# Mutating a minibinder against a bacterial PilZ domain

The target is a bacterial PilZ domain protein. The binding site is a stretch of β-strands carrying mostly hydrophobic side chains, bordered by loops and a few charged residues.

Target sequence: MIDRTAVGFINTRRANRIDWDRPVSIVSPVLVSGHSINVSATGILVSLPRDPFLQVGTRVALAIPHMDGHATLTVRGNVVRVEHSPDDVLVAINLA

Starting minibinder, 88 residues: MNFWERLELVEDEELREIGREFRKLYEEIVKKMREKNLEPGPAPQDENASIYSVLVEFLILLGKLKDKEFKRKFYRILKRWNRWEARQ

At the start, binder helix 3 lies across target Trp20, Val39, Ile64, Leu73, Val75 and Leu95. The loop before it reaches target Ala41, and helix 4 meets the target loop around His66 and Asp68. All structures and binding outcomes here are computed predictions, and none has been measured. Each mutant is made from the best design so far, the incumbent, and compared with it.

## 1. Y52K and S53A

With Y52K and S53A, the modelled interaction gets much weaker. In binder helix 3, Tyr52 rests against target Val75 and Arg76, and Ser53 against Leu95; the mutant cannot be placed reliably. Trading a ring for a positive charge beside Arg76 is a plausible cause, though losing the serine hydroxyl may also matter.

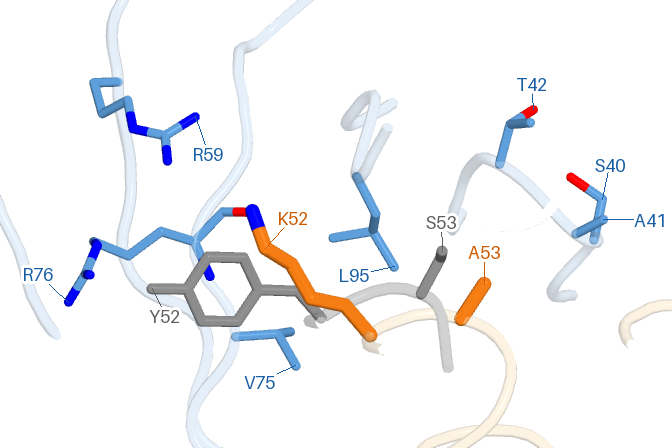
Y52K and S53A near target Val75, Arg76 and Leu95, with old side chains gray, new ones orange and target residues blue. Dashes in these pictures mark polar contacts in a single prediction; a bond that most other predictions lack is treated as absent in the text.

## 2. L59I and I60R

The L59I and I60R mutant is far less likely to bind, by the model. Binder Leu59 contacts target Trp20, Ile64 and Leu73, while Ile60 covers Trp20 and Val39. No convincing complex emerges after the change. Arginine would put a charge into this hydrophobic patch, and β-branched isoleucine may fit poorly where leucine sits.

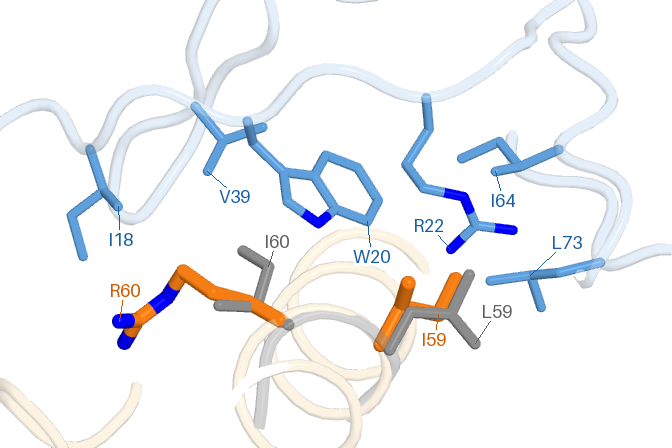
L59I and I60R, laid onto the incumbent's pose, near target Trp20, Val39, Ile64 and Leu73.

## 3. A43V and Y75W

Combining A43V with Y75W greatly weakens the modelled interaction. Binder Ala43, in the loop, only grazes target Ala41, and Tyr75 in helix 4 leans on target His66. Both replacements add bulk, so crowding is possible, but the mutant's position is too uncertain to show it.

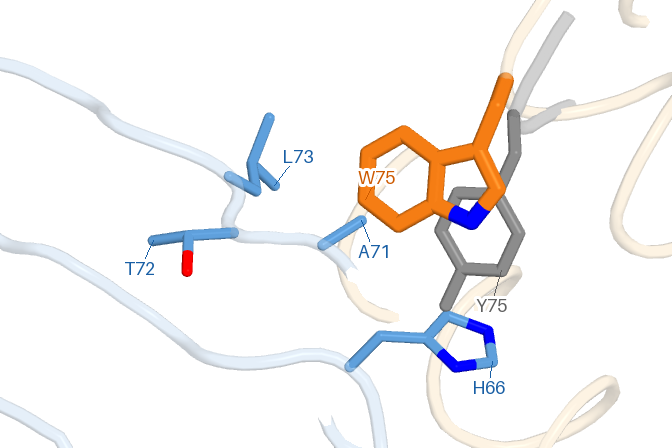
Y75W beside target His66, Ala71 and Leu73.

## 4. L59Y and K66E

L59Y with K66E makes the design more likely to bind, by the model. Binder Tyr59 keeps the leucine's contacts with target Trp20, Ile64 and Leu73, adds Met67, and hydrogen-bonds to the Leu73 backbone. Binder position 66 has no lasting target contact before or after, and Pro42 loses touch with target Ile18 and Ser40.

Tyrosine seems well suited here, with a ring to cover hydrophobic side chains and a hydroxyl to meet exposed backbone. It is the likelier contributor, although the mutations are not separated. Both are carried forward in the new incumbent.

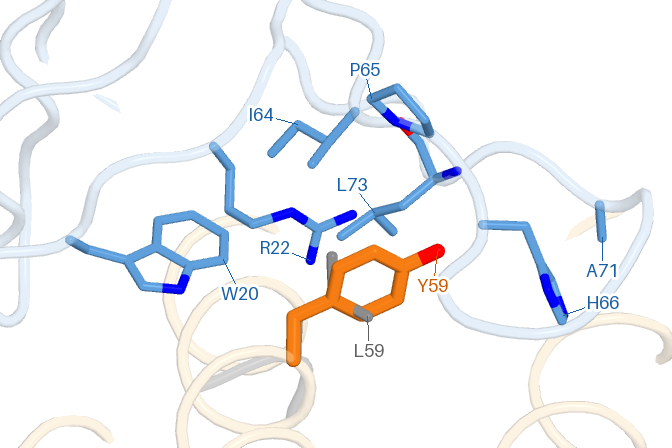
L59Y among target Trp20, Ile64 and Leu73.

## 5. E13P and N82E

After E13P and N82E, the modelled interaction is essentially unchanged. Neither binder position, 13 in helix 2 or 82 in helix 4, engages the target steadily in either form, which fits the neutral result. Proline can disrupt a helix, but no net cost shows here. The incumbent stays.

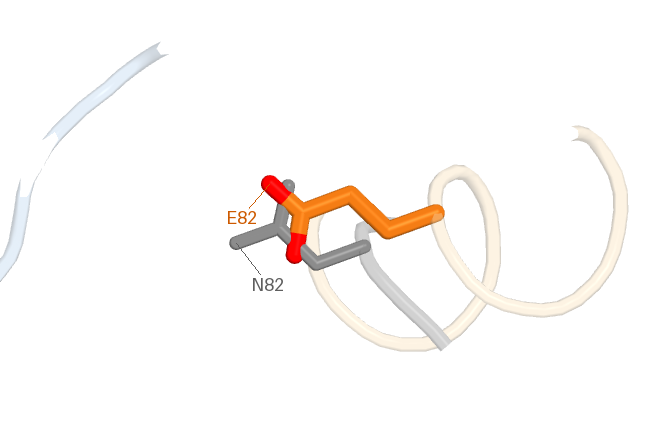
N82E, with no target residue close enough to draw.

## 6. Y52R and Y59L

Y52R and Y59L leave the design much less likely to bind, by the model. The mutant has no dependable placement. Reverting binder position 59 removes the tyrosine that reaches target Met67 and the Leu73 backbone, yet the starting design docks with leucine there. That points suspicion at binder Arg52, which would face the like charge of target Arg76.

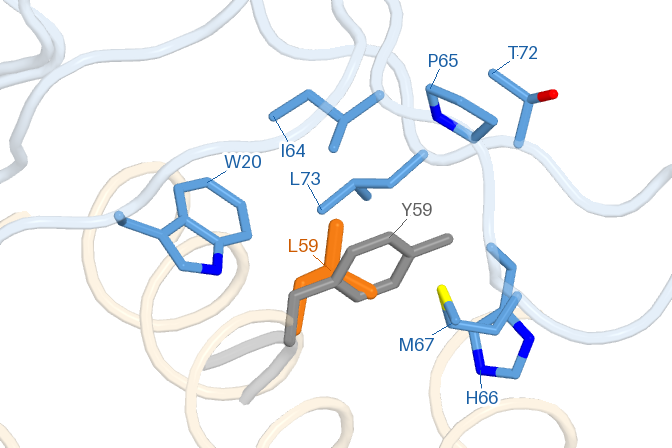
Y59L near target Trp20, Ile64, Met67 and Leu73.

## 7. A43S and Y52K

Pairing A43S with Y52K gives a far weaker modelled interaction. In the incumbent, binder Ala43 sits against target Ala41 and Tyr52 against Val75 and Arg76; the mutant's contacts cannot be assigned. Every mutant with lysine or arginine at 52 has now fared badly. This suggests repulsion from Arg76, though each carries another mutation too.

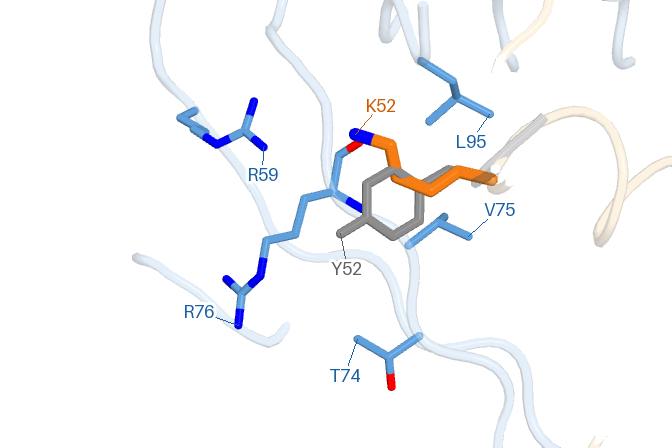
Y52K beside target Val75, Arg76 and Leu95.

## 8. D46N and Y59S

With D46N and Y59S, binding becomes much less likely, by the model. Binder Asp46 touches target Ala41, while Tyr59 spans Trp20, Ile64, Met67 and Leu73. The mutant finds no clear seat on the target. Serine is probably too short to fill the tyrosine's space, despite its hydroxyl, and removing the charge at 46 may contribute.

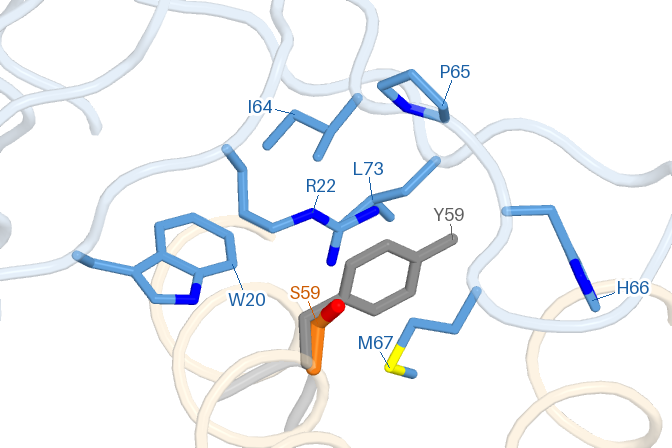
Y59S, superimposed on the incumbent's pose, near target Trp20, Ile64, Met67 and Leu73.

## 9. L55D and L62M

L55D and L62M together sharply weaken the modelled interaction. In binder helix 3, Leu55 lies against target Leu73 and Leu62 against Met67, but the mutant's docking is unresolved. Methionine preserves hydrophobic character, so the likelier problem is aspartate, whose charge is costly to bury against a leucine.

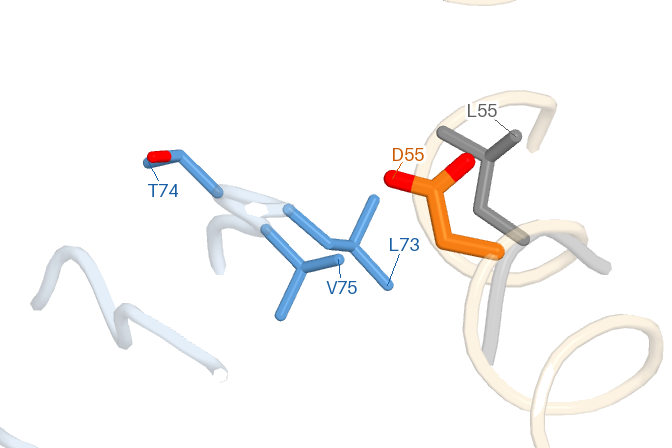
L55D, laid onto the incumbent's pose, beside target Leu73, Thr74 and Val75.

## 10. A49I and L55S

The mutant carrying A49I and L55S is far less likely to bind, by the model. Binder Ala49, in the loop, only brushes target Ala41 and Thr42, and Leu55 covers Leu73. Again no trustworthy complex forms. Both polar replacements at 55 accompany large losses, suggesting a need for a hydrophobic side chain, although isoleucine could also crowd the loop.

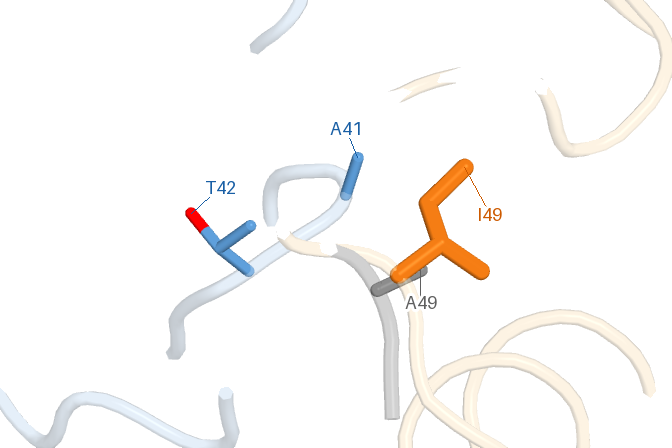
A49I, superimposed on the incumbent's pose, near target Ala41 and Thr42.

## 11. R23K and W84F

With R23K and W84F, the modelled interaction gets stronger. Binder positions 23, in helix 2, and 84, in helix 4, make no persistent target contact before or after, so the contacts do not explain the gain. An effect on the binder's own fold is conceivable. Both mutations join the incumbent.

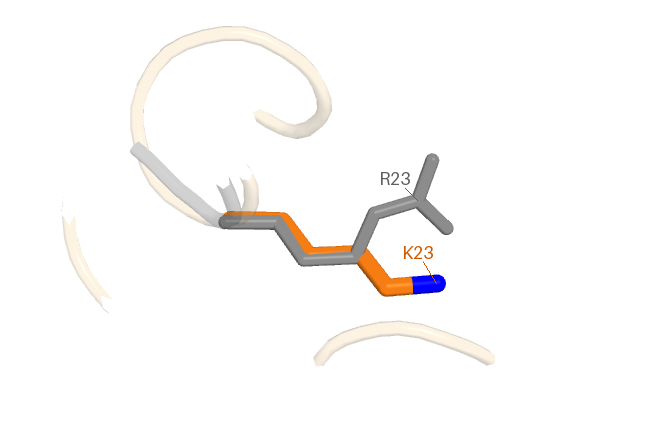
R23K, with no target residue near enough to appear.

## 12. G41K and K71H

G41K plus K71H makes the modelled interaction much weaker. In binder helix 4, Lys71 touches target Met67 and forms a salt bridge with Asp68. Histidine, shorter and mostly neutral, keeps the Met67 contact but loses the bridge. Binder position 41 skims target Ile18 as either glycine or lysine, but neighbouring Pro42 loses its contact with target Ala41. The missing charge pair, a disturbed loop, or both could account for the drop.

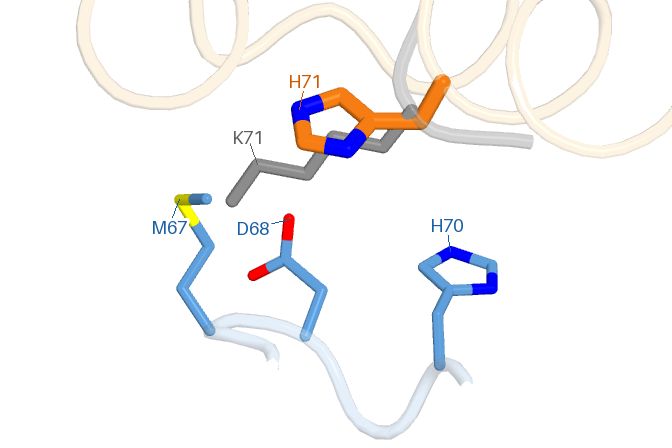
K71H beside target Met67, Asp68 and His70.

## 13. Y52H and L61E

Y52H and L61E yield a design more likely to bind, by the model. Binder His52 retains target Val75 and Arg76, adds Leu95 and Ala96, and hydrogen-bonds to the Arg76 backbone. Binder position 61 has no stable target contact in either form. Nearby, binder Leu55 gains target Val75, while Val56 loses target Val39 and Tyr59 loses target His66.

Histidine offers a compact ring that can hydrogen-bond while staying mostly uncharged, which may be why it suits this spot better than lysine or arginine. A contribution from Glu61 cannot be excluded, and both mutations are carried forward.

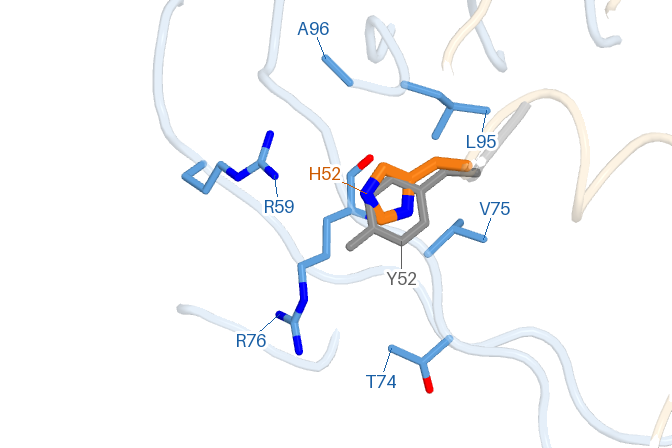
Y52H among target Val75, Arg76, Leu95 and Ala96.

## 14. S53T and V56F

Introducing S53T and V56F weakens the modelled interaction severely. Binder Ser53 now hydrogen-bonds to the backbone of target Ala41, and Val56 nestles against Trp20 and Val75. The mutant cannot be positioned with any certainty. Phenylalanine may be too large for the middle of this interface, and threonine's extra methyl could disturb the hydrogen bond.

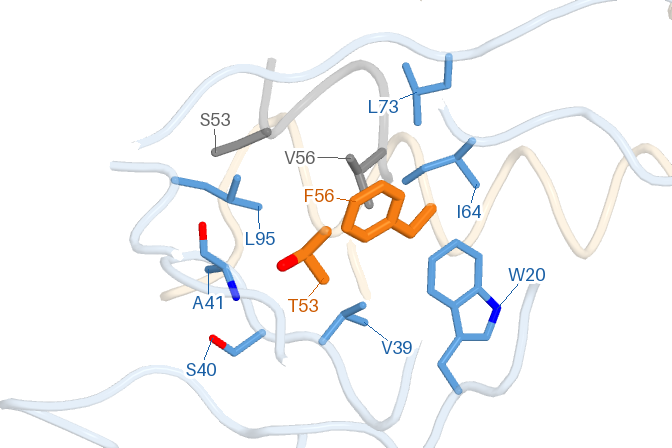
V56F and S53T near target Trp20, Val39, Ala41 and Leu95.

## 15. Y75W and E85R

Y75W with E85R makes binding far less likely, by the model. In the incumbent's helix 4, Tyr75 rests on target His70 and Glu85 forms a salt bridge with target Arg76. The mutant has no reliable docking. Arginine at 85 would turn attraction into repulsion, but tryptophan at 75 also features in mutant 3, so either could be responsible.

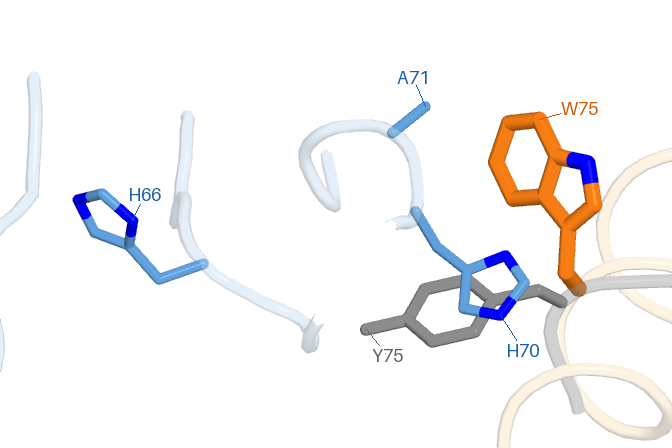
Y75W near target His66, His70 and Ala71.

## 16. P42K and D46L

After P42K and D46L, the modelled interaction is much weaker. In the binder loop, Lys42 gives up the proline's contact with target Ala41, whereas Leu46 keeps the aspartate's. Binder His52 loses target Leu95 and Ala96, though Tyr59 gains a hydrogen bond to target Arg22. Perhaps the rigid proline or the aspartate shapes the loop in a way that helps seat helix 3. The incumbent stays.

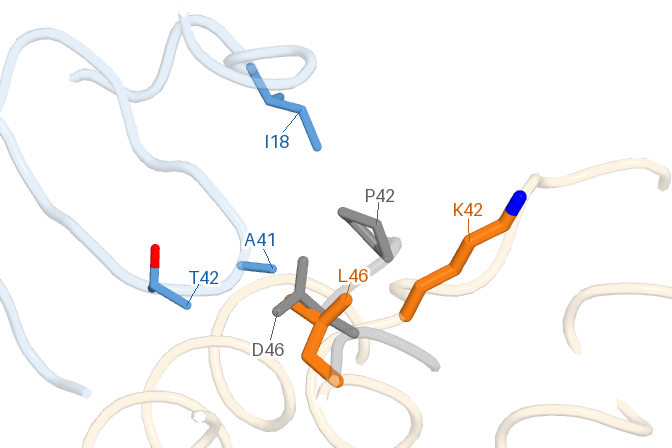
D46L and P42K beside target Ile18, Ala41 and Thr42.

## The final design and what the target wants

The best design is mutant 13, which carries R23K, Y52H, L59Y, L61E, K66E and W84F. It is far more likely to bind than the starting design, by the model, and its interface is predicted with confidence.

Final sequence: MNFWERLELVEDEELREIGREFKKLYEEIVKKMREKNLEPGPAPQDENASIHSVLVEFYIELGKLEDKEFKRKFYRILKRWNRFEARQ

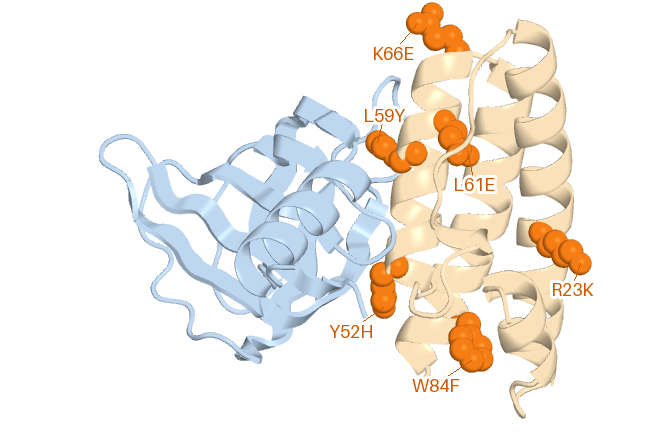
The whole final complex, with the target pale blue, the binder pale orange and side chains that differ from the start as orange spheres.

Because the mutations come in pairs, preferences at single positions are inferences. The predictions favor a hydrophobic face on binder helix 3, with Leu55 on target Leu73 and Val75, a compact Val56 on Trp20 and Val75, and Ile60 on Trp20 and Val39.

Flanking that face, they favor rings that also hydrogen-bond to the target backbone. Binder His52 bonds to target Arg76, and Tyr59 covers the patch around target Trp20 and Ile64, its backbone partner in the final complex being Pro65 instead of Leu73. Binder Ser50 and Ser53 add hydrogen bonds to the backbone of target Leu95 and Ala41, respectively.

At the rim, the predictions favor complementary charges, binder Lys71 with target Asp68 and binder Glu85 with target Arg76. They also favor keeping binder Pro42, Ala43 and Asp46 against target Ala41. They disfavor lysine or arginine at 52, polar or charged side chains at 55, serine at 59, arginine at 60, extra bulk at 56 or 75, and the loss of either salt bridge.